The target was a DUF3077 domain-containing protein from Pseudomonas.

Target sequence: MNRLTAVTRQESFAGRADAPLLSVNAGVPVTDALEHASCLLASVKYLAGAMGHEMLSADEGAFTIQYLTDMAKALVDAAAMGCQAHGRGERHGQDS

Starting nanobody, numbered sequentially along the chain: QVQLVESGGGLVQAGGSLRLSCAASGINLSYYQMGWYRQAPGKERELVAGIVPLPGTAYYADSVKGRFTISRDNAKNTVYLQMNSLKPEDTAVYYCAAEFALRGSLEYWGQGTQVTVSS

A model of the two together, with the target as the first chain:
Amino acid sequence: MNRLTAVTRQESFAGRADAPLLSVNAGVPVTDALEHASCLLASVKYLAGAMGHEMLSADEGAFTIQYLTDMAKALVDAAAMGCQAHGRGERHGQDS
Amino acid sequence: QVQLVESGGGLVQAGGSLRLSCAASGINLSYYQMGWYRQAPGKERELVAGIVPLPGTAYYADSVKGRFTISRDNAKNTVYLQMNSLKPEDTAVYYCAAEFALRGSLEYWGQGTQVTVSS
Repeated sequence: MNRLTAVTRQESFAGRADAPLLSVNAGVPVTDALEHASCLLASVKYLAGAMGHEMLSADEGAFTIQYLTDMAKALVDAAAMGCQAHGRGERHGQDS
Repeated sequence: QVQLVESGGGLVQAGGSLRLSCAASGINLSYYQMGWYRQAPGKERELVAGIVPLPGTAYYADSVKGRFTISRDNAKNTVYLQMNSLKPEDTAVYYCAAEFALRGSLEYWGQGTQVTVSS
């Protein structure tokens, strides 16, 4: 009955590959991480649409979209790795 | 029982200013893409300004850039449109709209507030 929920694995991003500036925290419920990533991607959709209609310039929008996408990607990757680790523990049974 | 209620419209001379408010009930605006639209007589409704929930970036139609500012006060669950340097061409009914960020198919609209700019 007391099954652990899947949680994120740490996922570094931003900056140099050998010296990342940011990371997704390990131990966050996967559903929370994915909901946040979804909100970030919704913002990307609206900002990209605004740029396509010339309501937002490249100077105002492109770096913001890149940053939001980088964050969303890191959240998705952290969640995916967390799901894989959770399934591996359940398959072996003895990890719990 | 979601409601968006616009206020702050009225008659103003060219060059003047107005601040429109969109007060929400039944939803938390901090999770919504918010937009101000306007419709002049005989014309199509057009998006004037929008603001995304994260990171709160605003965007504007070219016709209002530099004159209008959209902002959000989450404590009051209210979105504003500050309109400066008003022109007769800004005369329209102004509508507030909200779209839920997690699902873009849920839209809410206010009933509109009239803005009339006299020369």

All structures and binding effects described here were predicted by computation, not measured.

## Mutant 1: P55A/Y59K

The binder substitutions P55A/Y59K were predicted to impair binding relative to the starting design, the first baseline. Within CDR2, they removed a proline that restricted the backbone and replaced an aromatic ring with a flexible, positively charged chain. Neither design had a reliably modelled binding mode, so contacts could not explain the result.

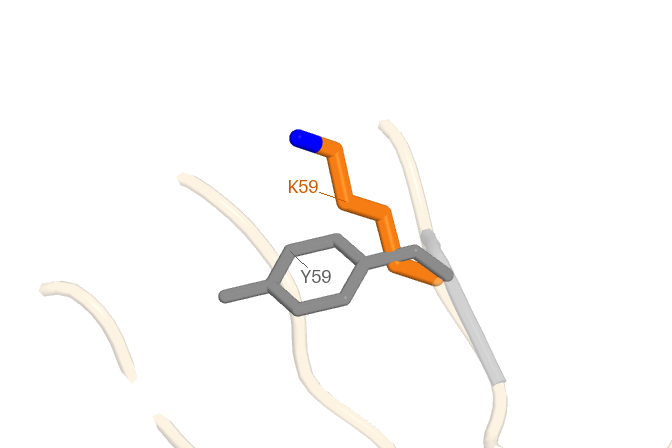
Y59K, with the old binder laid onto the new pose, in the close-up colours of gray for old side chains, orange for new and blue for target residues, none of which lay near enough to draw here. These views use one predicted model apiece and draw its polar contacts as dashes; the description keeps to bonds found in a majority of the models.

## Mutant 2: T57L/A58V

T57L/A58V came out behind in the prediction. Both CDR2 side chains became larger and more hydrophobic, and position 57 lost its hydroxyl. The binder's placement remained uncertain, and neither substitution could be singled out as the cause.

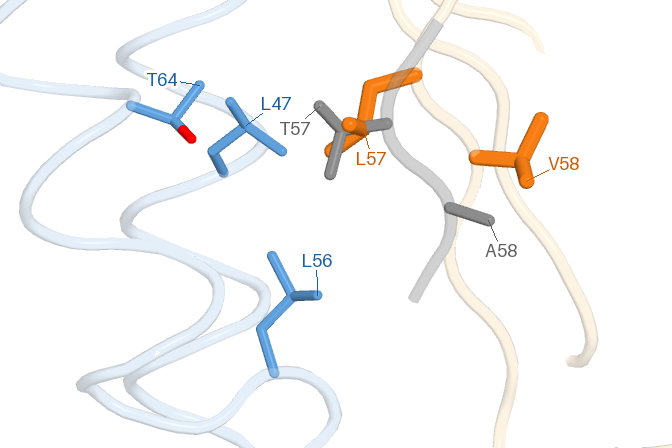
T57L/A58V with target L47, L56 and T64.

## Mutant 3: Y59S/E99S

With Y59S/E99S, the modelled interaction got weaker. Small, polar serines replaced a ring in CDR2 and a negative charge in CDR3. Less surface was available for packing, although there was no dependable model of the complex against which to check that explanation.

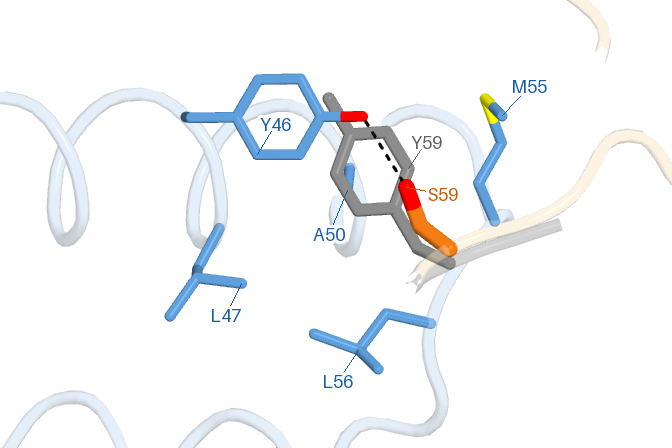
Y59S with target Y46, L47, A50, M55 and L56.

## Mutant 4: E99L/L102V

The predicted effect of E99L/L102V was negative. In CDR3, an acidic residue became hydrophobic and a leucine was shortened to valine. The binder still found no well-defined position on the target, leaving the reason open.

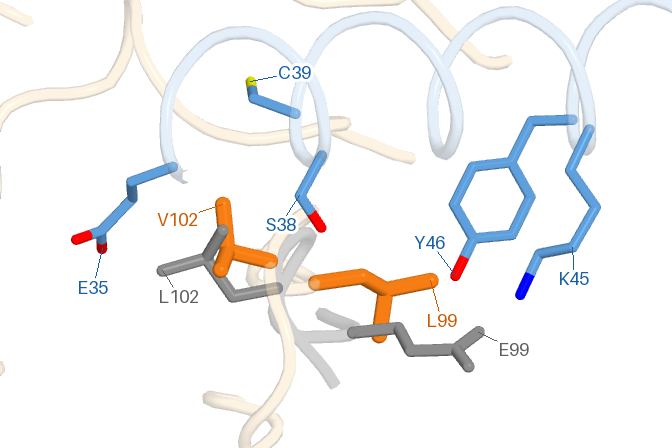
E99L/L102V with target E35, S38, C39, K45 and Y46.

## Mutant 5: P55L/Y59E

P55L/Y59E was computed to be unfavorable. This mutant revisited the CDR2 positions of mutant 1, now with a bulkier replacement for proline and a negative charge at 59. Neither pairing helped, but no trustworthy contacts were available to show why.

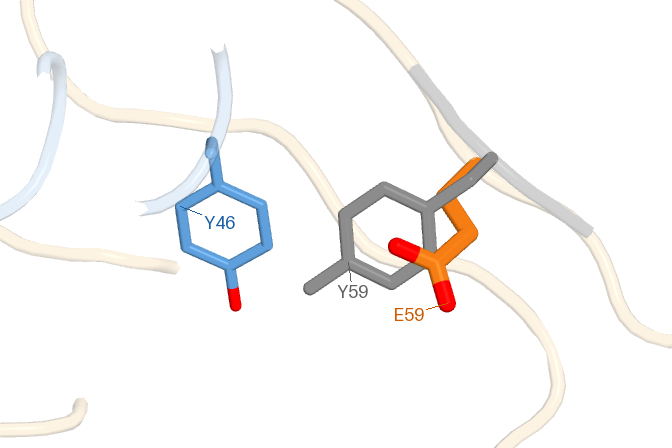
Y59E near target Y46, with the old binder laid onto the new pose.

## Mutant 6: V52F

V52F alone was predicted to impair binding. It kept this CDR2 position hydrophobic while introducing a much larger side chain. The ring may have been hard to accommodate, though the complex was too uncertain to establish that. The starting design remained the baseline.

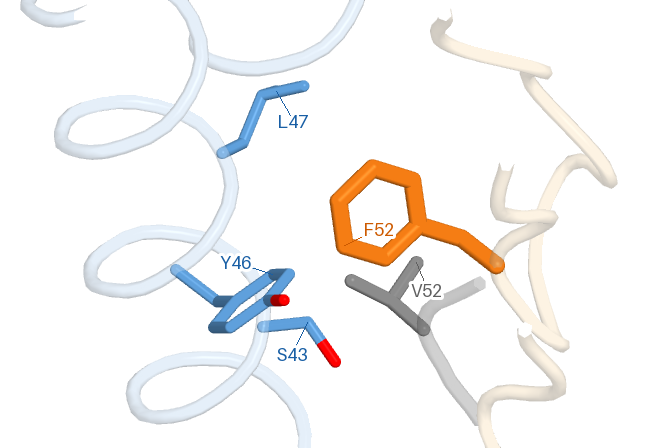
V52F with target S43, Y46 and L47.

## Mutant 7: L102F/G104E

L102F/G104E came out ahead in the prediction and became the baseline. For the first time, the binder had a credible position on the target. In CDR3, F102 lay against the helical target residues E35 and S38, while E104 made no persistent contact.

A flat ring can cover polar side chains as well as hydrophobic ones, which may have suited this patch. However, replacing glycine also restricts a loop's backbone, so E104 could have contributed indirectly. The gain belonged to the pair.

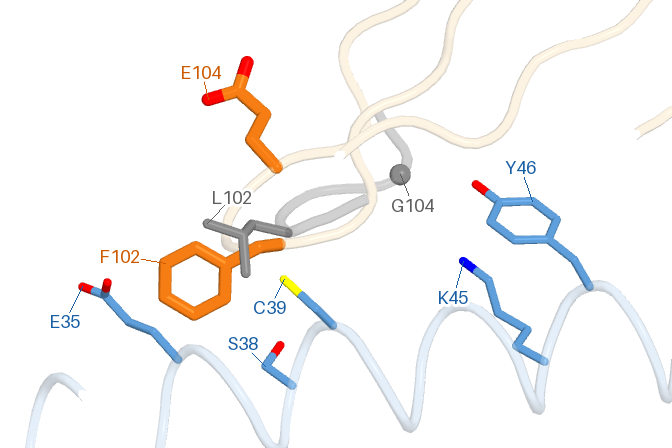
L102F/G104E with target E35, S38, C39, K45 and Y46.

## Mutant 8: Y59D

Y59D made the modelled interaction much weaker. In the baseline, binder Y59 rested on target L47 and A50, in a helix, and M55 and L56, in the following loop. With aspartate, the binding mode was no longer well defined. A short, charged side chain was probably a poor match for this hydrophobic patch, offering little packing and being costly to remove from water.

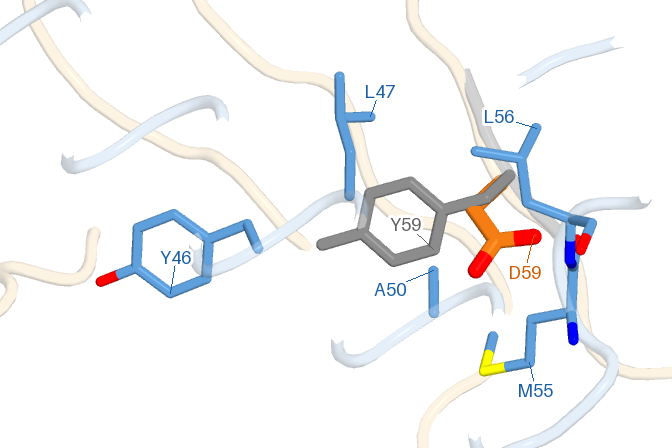
Y59D laid onto the earlier design's pose, with target Y46, L47, A50, M55 and L56.

## Mutant 9: Y59S/A101Y

Y59S/A101Y fell behind the baseline in the prediction. Binder Y59 had covered the hydrophobic patch, and A101 in CDR3 had fitted against target A42 and Y46. The mutant could not be placed reliably. Serine may have left the patch uncovered, tyrosine may have crowded a space suited to alanine, or both.

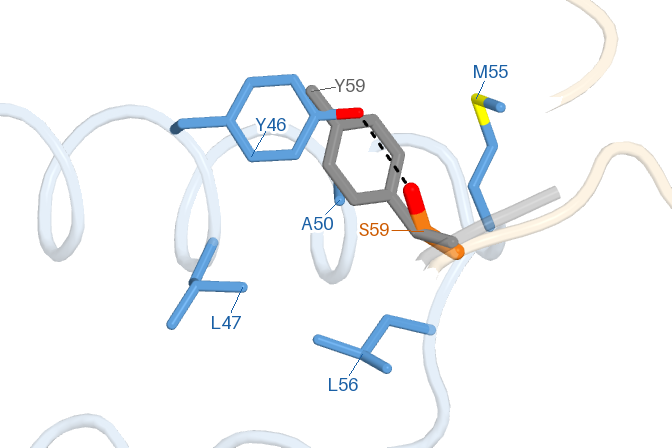
Y59S with target Y46, L47, A50, M55 and L56.

## Mutant 10: V52N/Y59L

The predicted effect of V52N/Y59L was strongly negative. Binder V52 had packed against target S43 and L47, sharing the latter with binder Y59, and the mutant lost this defined arrangement. Asparagine brought a polar amide to a partly hydrophobic site, while leucine preserved hydrophobicity without the breadth of a ring. Either could have caused the loss.

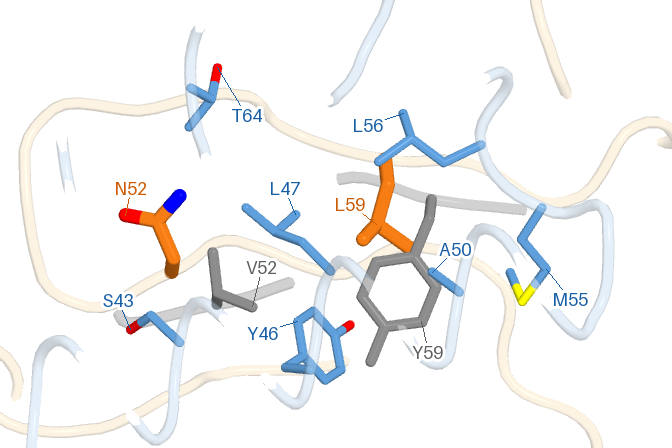
V52N/Y59L with target S43, Y46, L47, A50, M55, L56 and T64.

## Mutant 11: T57R/Y59M

T57R/Y59M was computed to be highly unfavorable. Binder T57 had lain on target L47 and L56, both also contacted by binder Y59. No convincing binding mode survived the substitutions. A long, charged arginine plausibly suited these leucines poorly, and flexible methionine may not have replaced the ring's packing, but their effects were not separated.

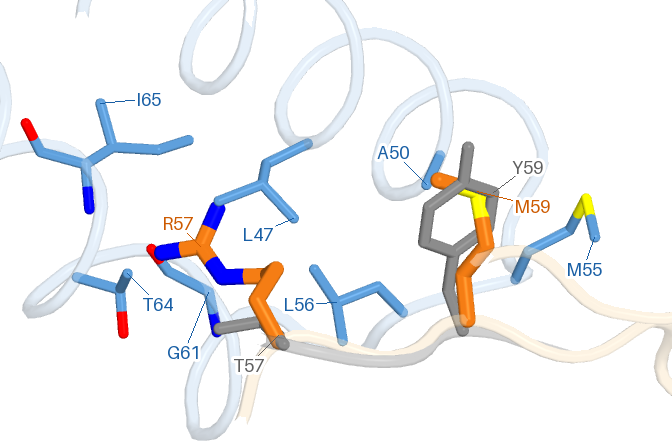
T57R/Y59M laid onto the earlier design's pose, with target L47, A50, M55, L56, G61, T64 and I65.

## Mutant 12: F102H

F102H left predicted binding essentially unchanged and was not carried forward. Binder F102 had contacted target E35 and S38, whereas histidine retained only S38. A smaller, more polar ring thus appeared to serve about as well, suggesting that packing on E35 from this position was dispensable.

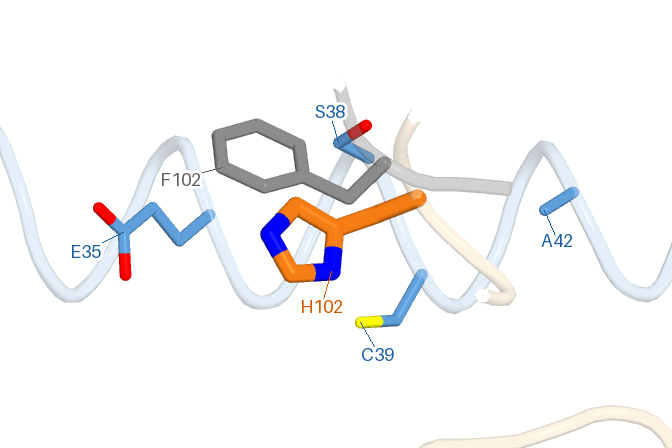
F102H with target E35, S38, C39 and A42.

## Mutant 13: L54I/E99V

L54I/E99V was predicted to improve binding, and both substitutions entered the baseline. In CDR2, I54 kept the leucine's packing against target L40 and its backbone hydrogen bond to target S43. In CDR3, E99 had packed against target Y46 and hydrogen-bonded to it, whereas V99 only grazed it. Binder T57 also lost contact with target L56.

These contacts did not explain the gain. The β-branched side chains may have steadied their loops, or removing a partly buried charge may have helped, although the earlier mutants containing E99S and E99L had brought no benefit.

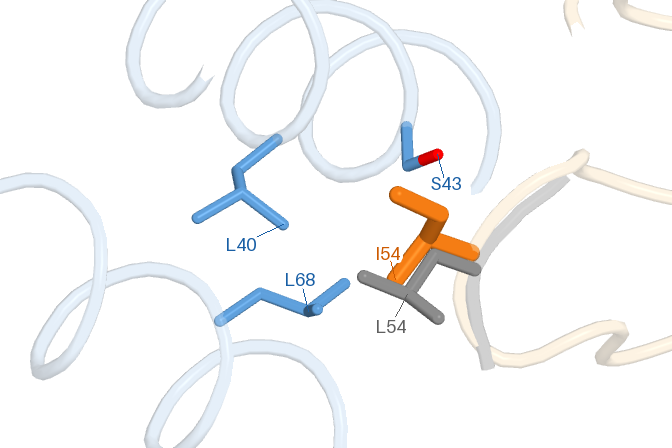
L54I with target L40, S43 and L68.

## Mutant 14: Y31R

With Y31R, the modelled interaction got stronger, and the mutant became the baseline. The tyrosine in CDR1 had made no lasting contact with the target, but arginine formed a salt bridge with target E35. Its reach and positive charge probably accounted for the gain, adding an interaction without giving up an established one.

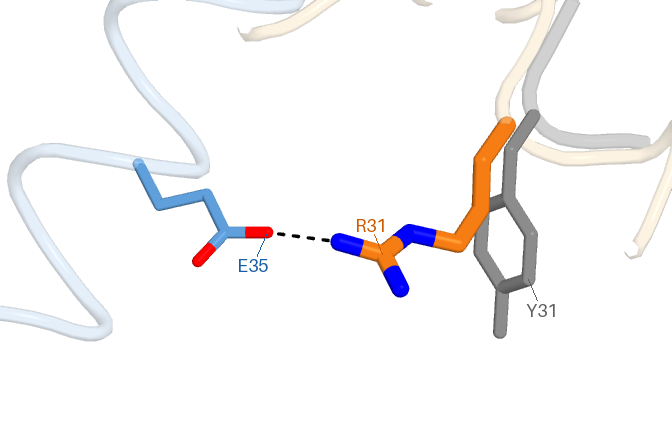
Y31R with target E35.

## Mutant 15: Y59R/F100I

Y59R/F100I came out far behind in the prediction, and the binder's placement became uncertain. Binder Y59 had covered target L47, A50, M55 and L56, while F100 in CDR3 had only brushed target E35. Putting a charge on the hydrophobic patch was a likely cause, consistent with Y59D. Nevertheless, F100 might have supported the shape of its loop, and its replacement was not tested alone.

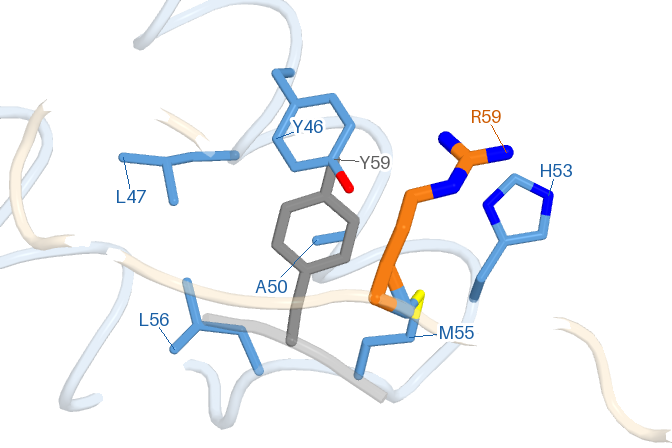
Y59R with target Y46, L47, A50, H53, M55 and L56.

## Mutant 16: V52M

V52M was predicted to impair binding severely. Binder V52 had nestled against target S43 and L47, whereas the methionine mutant had no dependable binding mode. Since methionine is also hydrophobic, shape probably mattered. Together with V52F and the mutant containing V52N, this suggested a site suited to a compact, nonpolar side chain.

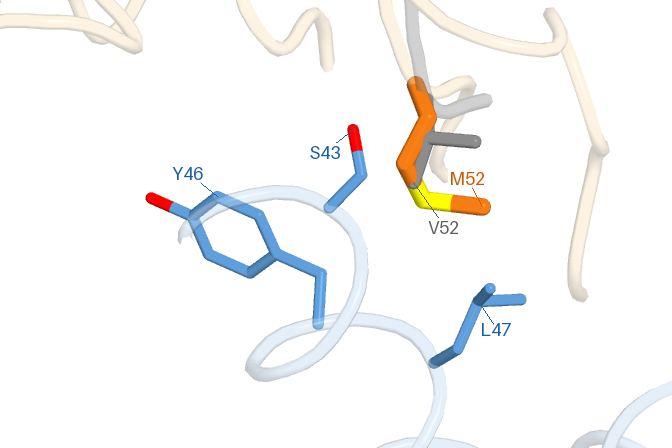
V52M with target S43, Y46 and L47.

## Mutant 17: N28T

The predicted effect of N28T was neutral, and the baseline kept asparagine. Neither residue at this CDR1 position engaged the target consistently, so exchanging one small polar side chain for another probably mattered little to the interface.

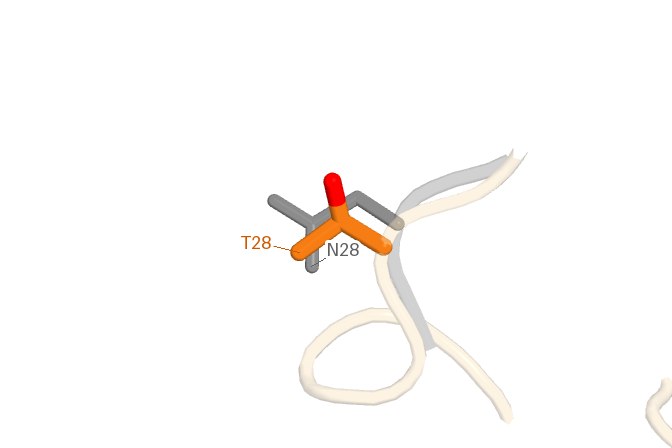
N28T, with no target residue near enough to draw.

## Mutant 18: P53A

P53A was computed to be favorable and was retained. Proline and alanine at this CDR2 position both made only glancing contact with target S43, and binder Y59 lost its packing against target L47. The contacts therefore offered no clear explanation. Removing the proline ring may have let the loop settle more comfortably.

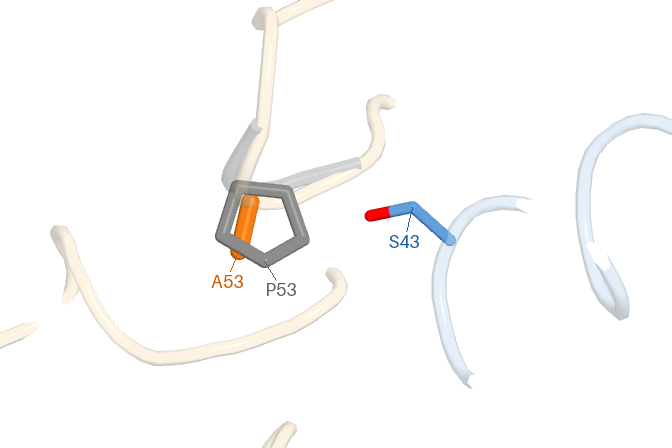
P53A with target S43.

## The final design and the target's preferences

The best design overall carried Y31R/P53A/L54I/E99V/L102F/G104E. It came out far ahead of the starting nanobody in the prediction, with moderate confidence in the modelled interface.

Final sequence: QVQLVESGGGLVQAGGSLRLSCAASGINLSRYQMGWYRQAPGKERELVAGIVAIPGTAYYADSVKGRFTISRDNAKNTVYLQMNSLKPEDTAVYYCAAVFAFRESLEYWGQGTQVTVSS

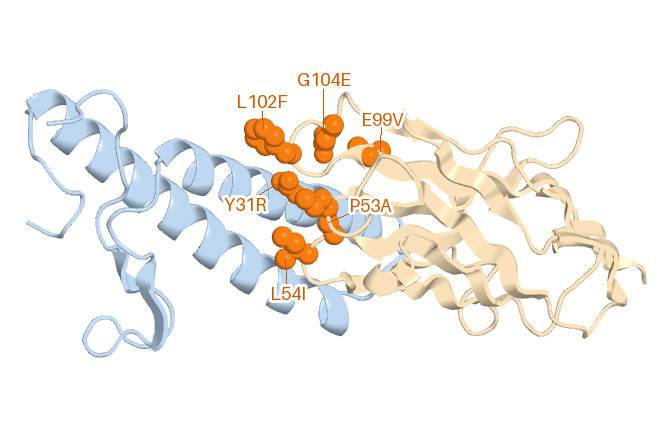
The whole final complex, with the target pale blue, the binder pale orange and the side chains differing from the start as orange spheres.

The predictions favored a hydrophobic center built on CDR2. Binder Y59 covered target A50, M55 and L56, and the isolated Y59D result gave the clearest evidence of its importance. Compact binder V52 fitted against target S43 and L47, and binder T57 lay on target L47 and, once again, L56. Binder I54 packed on target L40 and made a backbone hydrogen bond to target S43, while binder P55 contacted target T64 and L68.

The framework added to this surface. Binder L47 and K65 packed against target M55, binder Y60 formed a hydrogen bond between its backbone and that of M55, and binder K65 hydrogen-bonded to the backbone of target E54. In CDR1, Q33 rested on target Y46. None of these positions was varied.

Around target residues 35 to 45, the models favored complementary charges and modest packing. Binder R31 paired with target E35, and binder E104, initially without a steady partner, paired with target K45 in the final model. Small binder A101 now lay against target C39. A ring at binder position 102 met target S38, with phenylalanine and histidine about equally suitable.

The predictions argued against charge at 59, longer or bulkier side chains at 52 and, less certainly because they were tested only in pairs, other replacements at 52, 55, 57, 59 and 101. They favored keeping the tyrosine and its compact neighbors, combining isoleucine at 54 with valine at 99, placing alanine at 53, and offering target E35 a positive partner.